Student: A tyrosine lies on the exposed sheet of large ribosomal subunit protein uL18, beside a loop of polar residues. How does a nanobody fit against that site?

The target sequence is: MKVDRKTATHRRHQRIRRKIAGTPEQPRLAVYRSNRHIYAQVIDDVHQRTLVAASTLEAPLRSGEEGTATCEAATAVGRLVAERAKEKGITAVVFDRGGKLYHGRVKAVADAAREAGLDF

The starting nanobody is: QVQLVESGGGLVQAGGSLRLSCAASGFTFPILAMAWYRQAPGKEREWVAAITVAVGSTKYADSVKGRFTISRDNAKNTVYLQMNSLKPEDTAVYYCYVLSSGDYWGQGTQVTVSA

The predicted pose of the binder on its target:
């Protein structure tokens, strides 16, 4: 598909569906993944502050291979970010999957964060 | 255009110190974390240290804890690695890594520690 009116219309629809903003009372849990790492953060968009974060960069790669971009690693990141959020009194968030489908590594972060006690 | 410019490598005797720098520029997506990796000849690239940008949390590989310090200049998007008490085993090419819209790597700077 060429980058023209159809691509612009598609991006507009995605932006509308992704205009989730975090507040101090219900901050945004955002998940980002790359080929090598998984990063999660809890953001107050009103004050433009990251309240807590967790990532696979904090757990050293002992094997050096798939240990930081797997669903198991995503689960660990989700648990850790939720624990840190709860330590700061944050229990309710809005989830932002960052334009990614809700499955695989993104789902693993969300599931672990819920299991660790975040409400969203 | 994204650029990672590494500097500070060189030859040093065991027990000595070096400070590596990596200046990051050209990023339109926020930088989420910065790190150093290293690769000795014939070995796999290994993680050395990382710092997160928003909260400033630091982590180190066991082999460098207590000897290396990662830090960041918030105003300049520059990450540093202060390497003290260097050992011949620390000899490697050191790579700056940035997590942003994806994985970004510097070209590497050689560190050689002589006995």
């Amino acid at each position: 598909m060429k980058v023209d009116r159809k691509t612009a219309t598609h991006r507009r629809h995605q932006r509308i569906r992704r205009k989730i903003a975090g507040t101090p009372e219900q901050p945004r849990l955002a998940v980002y993944r790359s080929n090598r790492h998984i990063y999660a953060q809890v953001i107050d968009d009103v004050h433009q502050r990251t309240l807590v974060a967790a990532s696979t960069l904090e757990a050293p790669l002992r094997s050096g291979e798939e240990g930081t971009a797997t669903c198991e690693a995503a689960t660990a990141v989700g648990r850790l970010v939720a624990e840190r959020a709860k330590e700061k009194g944050i229990t309710a968030v809005v989830f932002d999957r960052g334009g990614k489908l809700y499955h695989g590594r993104v789902k693993a972060v969300a599931d672990a964060a819920r299991e660790a006690g975040l409400d969203f | 255009q994204v650029q990672l410019v590494e500097s500070g490598g060189g030859l040093v005797q065991a027990g000595g110190s070096l400070r590596l720098s990596c200046a990051a520029s050209g990023f339109t997506f926020p930088i989420l974390a910065m790190a150093w990796y290293r690769q000795a000849p014939g070995k796999e690239r290994e993680w050395v240290a990382a710092i997160t940008v928003a909260v400033g949390s630091t982590k180190y590989a066991d082999s460098v804890k207590g000897r290396f310090t990662i830090s960041r200049d918030n105003a300049k998007n520059t990450v540093y690695l202060q390497m003290n008490s260097l050992k011949p085993e620390d000899t490697a090419v050191y790579y700056c890594y940035v997590l942003s819209s994806g994985d970004y790597w510097g070209q590497g700077t050689q560190v050689t520690v002589s006995a």

Tutor: The structures and effects here all come from a predictive model, with no binding measurements behind them. Numbering is sequential along each chain, without an antibody scheme.

That tyrosine is the target's Tyr39, and the binder's Leu32 and Leu99 rest against it. The binder's Tyr97 touches target His37 and Leu57, while its Asp103 meets the loop running from target Ser34 to His37.

Student: What does glutamine in place of Asp103, in CDR3, do?

Tutor: Predicted binding is greatly reduced. Aspartate hydrogen-bonds to target Ser34 and the backbone of Asn35 and Arg36, and also rests against Arg36. The variant has no reliable placement. Glutamine is longer and uncharged, so it probably fits this loop less well.

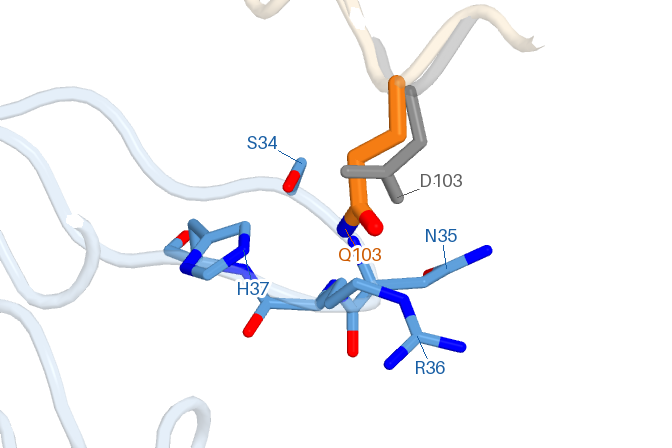
Glutamine (orange) in place of Asp103 (gray), overlaid on the earlier pose, with target Ser34 to His37 in blue. Throughout, dashed lines are the polar contacts of just the one model drawn; only those that persist from model to model count as bonds in the text.

Student: And glycine in place of Ser100, also in CDR3?

Tutor: It is predicted to be very harmful. Serine makes no steady target contact, so contacts cannot explain why the variant's position becomes uncertain. Glycine may make CDR3 too flexible.

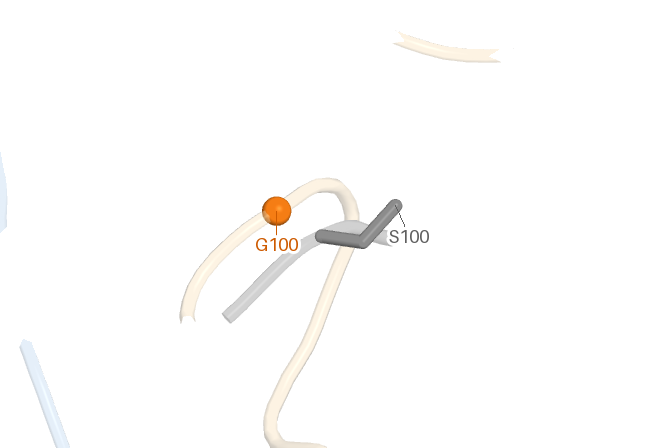
Glycine in place of Ser100, with no target residue close enough to draw.

Student: What about lysine in place of its neighbour Leu99?

Tutor: That is predicted to impair binding severely. Leucine sits against target His37, Tyr39 and Leu57, whereas lysine yields no dependable arrangement. Burying a charge among those side chains is probably costly.

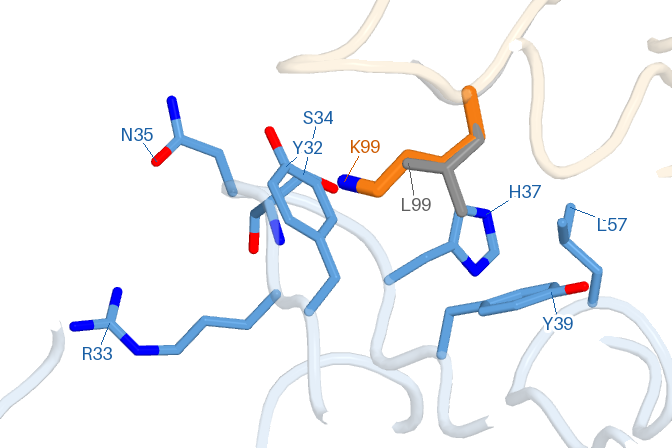
Lysine in place of Leu99, overlaid on the earlier pose near target His37, Tyr39 and Leu57.

Student: And methionine in place of Leu99?

Tutor: Predicted binding is improved, and this variant becomes the working design. Methionine keeps leucine's partners and adds target Tyr32, Arg33 and Ile38. Its flexible, unbranched chain seems to spread across the sheet without the burden of lysine's charge.

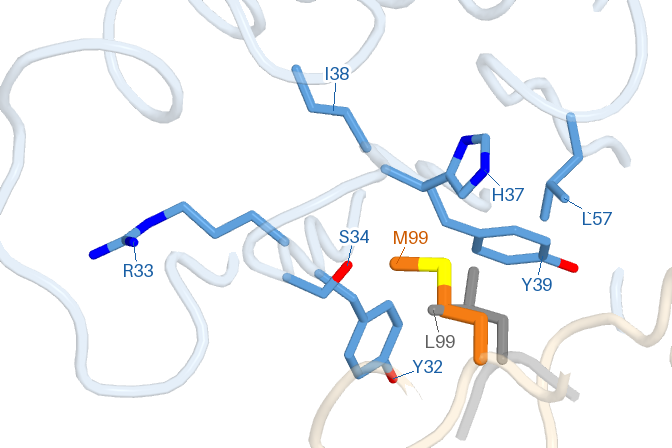
Methionine in place of Leu99, among target Tyr32, Arg33, His37, Ile38, Tyr39 and Leu57.

Student: In CDR2, what comes of leucine in place of Thr52?

Tutor: It is predicted to boost binding greatly, and is carried forward. Threonine touches only target Tyr39; leucine also reaches target Ala53, Ala54 and Glu58. The binder's Val55 gains contact with target Ala53 too. The longer nonpolar side chain probably fills space that threonine leaves open.

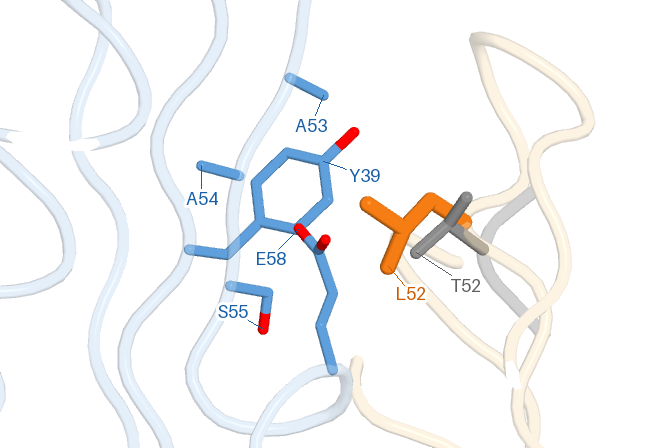
Leucine in place of Thr52, beside target Tyr39, Ala53, Ala54 and Glu58.

Student: How does threonine in place of Asp103 fare?

Tutor: This variant is far less likely to bind, by the model. Aspartate's hydrogen bonds to the target loop give way to an uncertain placement. Threonine can hydrogen-bond, but its hydroxyl apparently cannot stand in for a carboxylate.

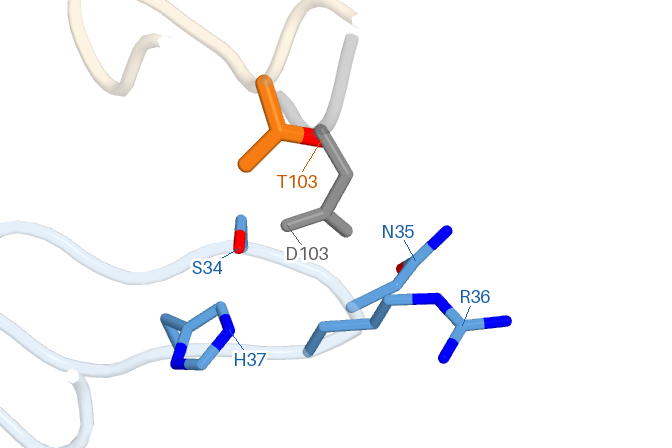
Threonine in place of Asp103, beside target Ser34 to His37.

Student: What about histidine in place of Tyr97, in CDR3?

Tutor: Predicted binding is sharply reduced. Both rings touch target His37 and Leu57, so the contacts leave this unexplained. Perhaps the smaller, more polar histidine covers them less well.

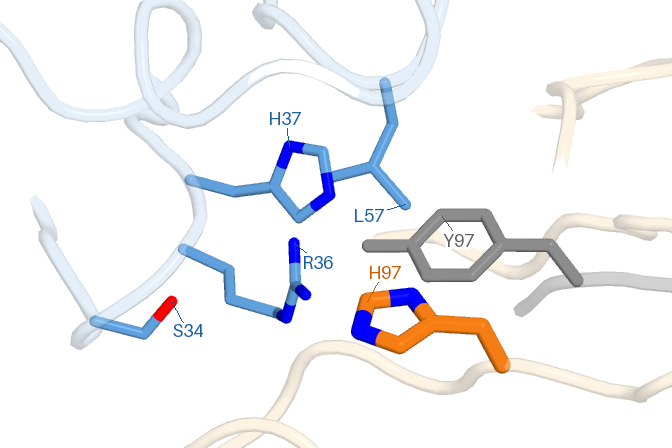
Histidine in place of Tyr97, near target His37 and Leu57.

Student: In CDR1, what does isoleucine in place of Leu32 do?

Tutor: It is predicted to diminish binding. Either residue touches target Tyr32 and Tyr39, but the binder's Leu52 loses target Ala53 and Ala54, and its Val55 loses target Val52. Branching next to the backbone may shift how CDR2 sits.

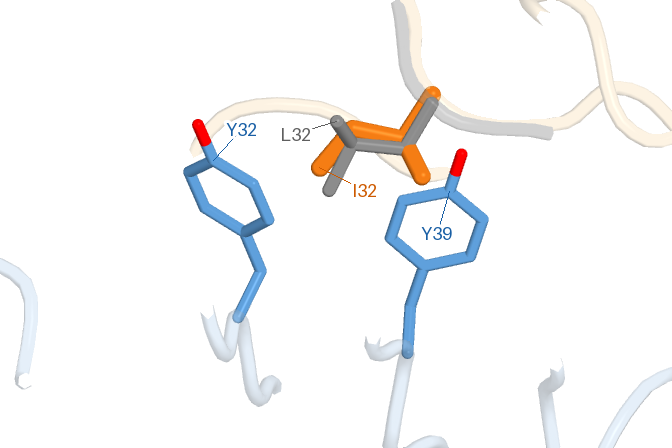
Isoleucine in place of Leu32, with target Tyr32 and Tyr39.

Student: And valine in place of the binder's Leu52?

Tutor: That substitution is predicted to be very harmful. Valine retains target Tyr39 and Glu58 but loses target Ala53 and Ala54. Like threonine, it is probably too short to span this patch, even though it is nonpolar.

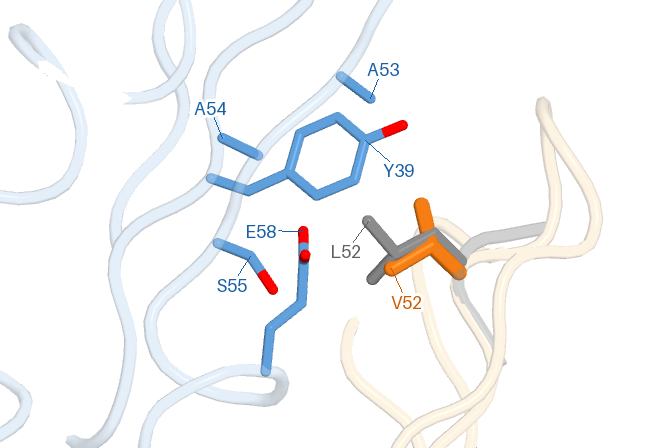
Valine in place of Leu52, near target Tyr39, Ala53, Ala54 and Glu58.

Student: What happens with aspartate in place of Phe29, in CDR1?

Tutor: Predicted binding is essentially unchanged, and the working design keeps phenylalanine. Its ring leans on target Tyr32, while aspartate finds no steady partner. That contact therefore seems to contribute little.

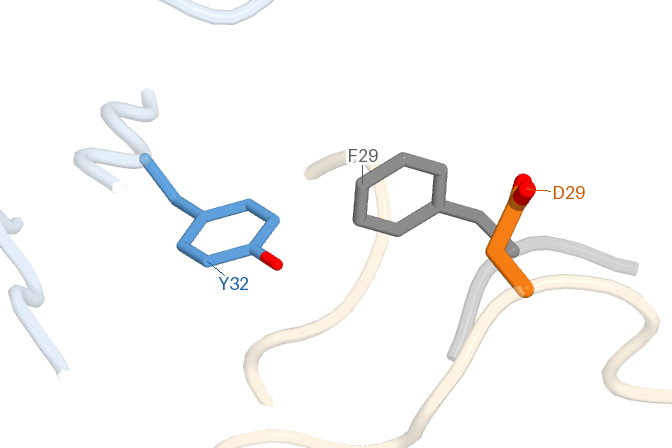
Aspartate in place of Phe29, with target Tyr32.

Student: And tryptophan in place of Leu32?

Tutor: It is predicted to be harmless, with no clear gain, so leucine stays. Tryptophan keeps target Tyr32 and Tyr39 and adds Gln41, while the binder's Phe29 loses target Tyr32. There is apparently room for bulk here, which suggests that isoleucine's problem is shape.

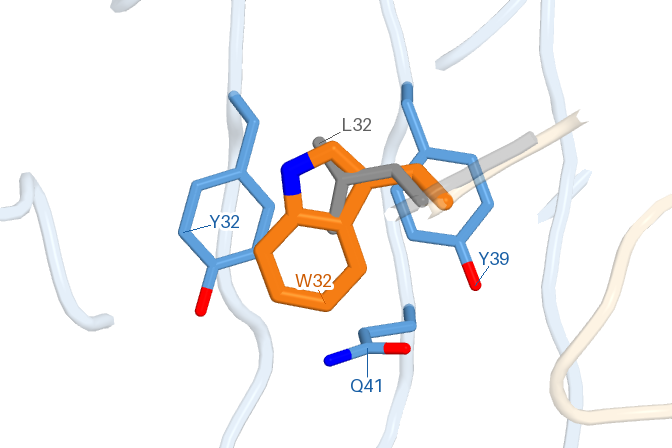
Tryptophan in place of Leu32, beside target Tyr32, Tyr39 and Gln41.

Student: What does tyrosine in place of Asp103 do?

Tutor: It is predicted to impair binding greatly. The model cannot place this variant with confidence. A bulky neutral ring presumably cannot reproduce aspartate's hydrogen bonds to target Ser34 and the adjoining backbone.

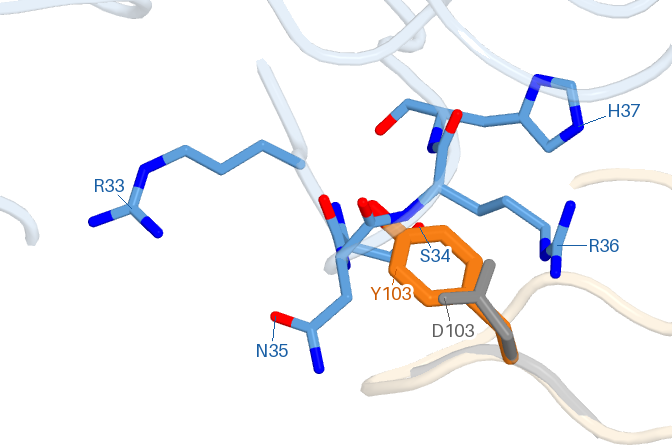
Tyrosine in place of Asp103, overlaid on the earlier pose beside target Arg33 to His37.

Student: How about valine in place of Ala33, in CDR1?

Tutor: The variant is less likely to bind, by the model. Alanine touches target Leu57; valine adds Tyr39, and the binder's Tyr37 gains target Leu57. However, binder Leu52 loses target Tyr39, and binder Trp105 loses target Arg36. The added bulk may displace more useful contacts.

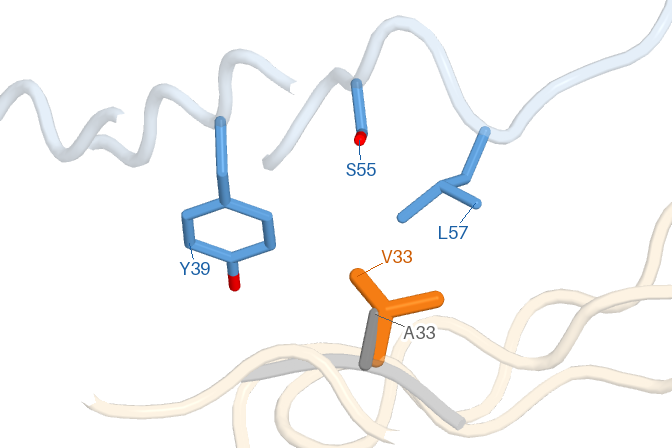
Valine in place of Ala33, near target Tyr39, Ser55 and Leu57.

Student: And phenylalanine in place of Lys59, in CDR2?

Tutor: This is predicted to be helpful, and joins the working design. Both side chains lie against target Glu58, but lysine also puts a positive charge near target Arg84. Removing that repulsion is a plausible reason for the gain. The binder's framework Trp47 also trades target Pro60 for Ala59 and Arg62, while binder Ala33 loses target Leu57, so repacking may contribute.

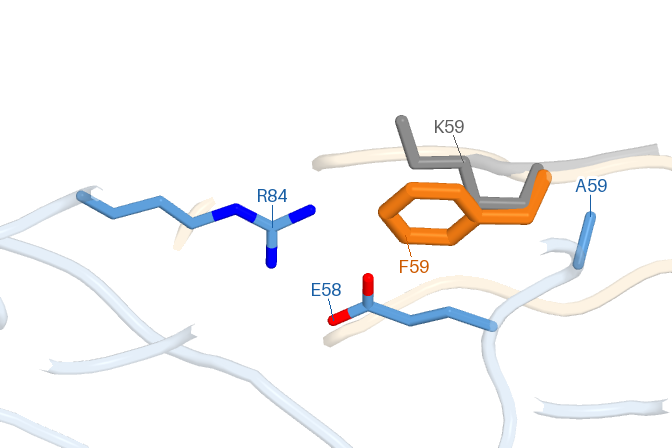
Phenylalanine in place of Lys59, with target Glu58, Ala59 and Arg84.

Student: What about arginine in place of Leu52?

Tutor: Predicted binding is greatly reduced. Leucine's fit against target Tyr39, Ala53, Ala54 and Glu58 gives way to no trustworthy arrangement. Although Glu58 could offer a salt bridge, this largely nonpolar patch probably cannot accommodate a long, charged side chain.

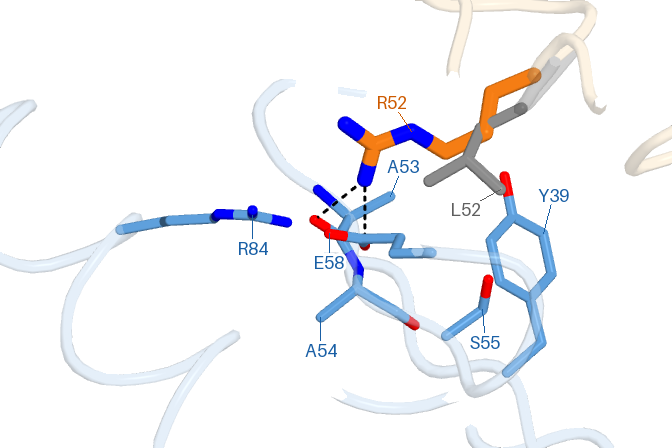
Arginine in place of Leu52, near target Tyr39, Ala53, Ala54, Glu58 and Arg84.

Student: And arginine in place of Gly102, in CDR3?

Tutor: It is predicted to be harmless but no real help, so glycine remains. Either residue only grazes target Ser34, suggesting that arginine stays mostly outside the interface.

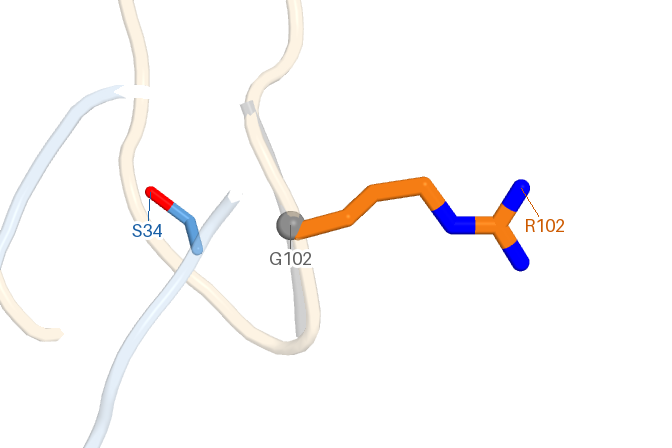
Arginine in place of Gly102, with target Ser34.

Student: With Phe59 now in the binder, what does tyrosine in place of Asp103 do?

Tutor: It is again predicted to diminish binding greatly. This time tyrosine settles against target Asn35 and Arg36, but without any of aspartate's hydrogen bonds. Merely touching the loop appears insufficient.

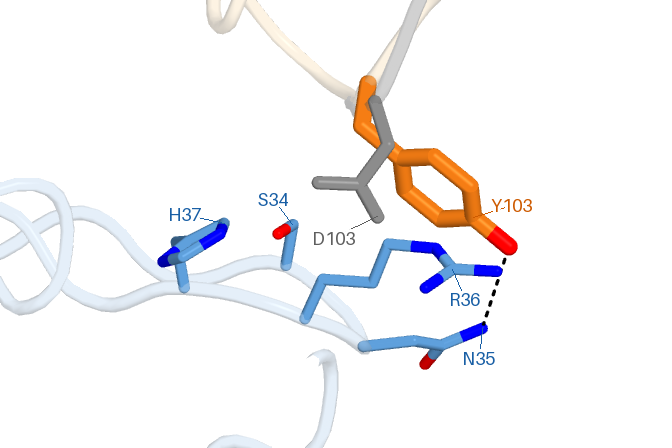
Tyrosine in place of Asp103, beside target Ser34 to His37.

Student: Which design comes out best overall?

Tutor: The one combining methionine in place of Leu99, leucine in place of Thr52 and phenylalanine in place of Lys59. Its predicted binding is greatly improved over the start, and its interface is modelled with confidence.

Its sequence is: QVQLVESGGGLVQAGGSLRLSCAASGFTFPILAMAWYRQAPGKEREWVAAILVAVGSTFYADSVKGRFTISRDNAKNTVYLQMNSLKPEDTAVYYCYVMSSGDYWGQGTQVTVSA

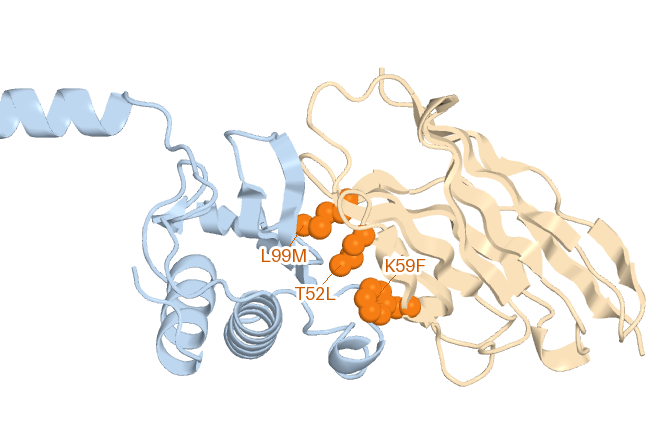
The final complex, with the target pale blue, the binder pale orange, and binder Leu52, Phe59 and Met99 as orange spheres.

Student: So what does this target want from a binder?

Tutor: The predictions favor a polar anchor beside a broad nonpolar contact. The binder's Asp103 supplies the anchor, hydrogen-bonding to the target loop at Ser34 to Arg36. Around target Tyr39, they favor nonpolar side chains with enough reach: methionine at binder position 99 and leucine at 52. They also favor tyrosine at binder position 97, against target His37 and Leu57, and an uncharged phenylalanine at 59, against target Glu58.

In the binder, they argue against replacing Asp103, putting positive charge at 52 or 99, shortening 52, or using histidine at 97, glycine at 100, isoleucine at 32 or valine at 33. Positions 29 and 102 look more forgiving, though that rests on a single substitution at each.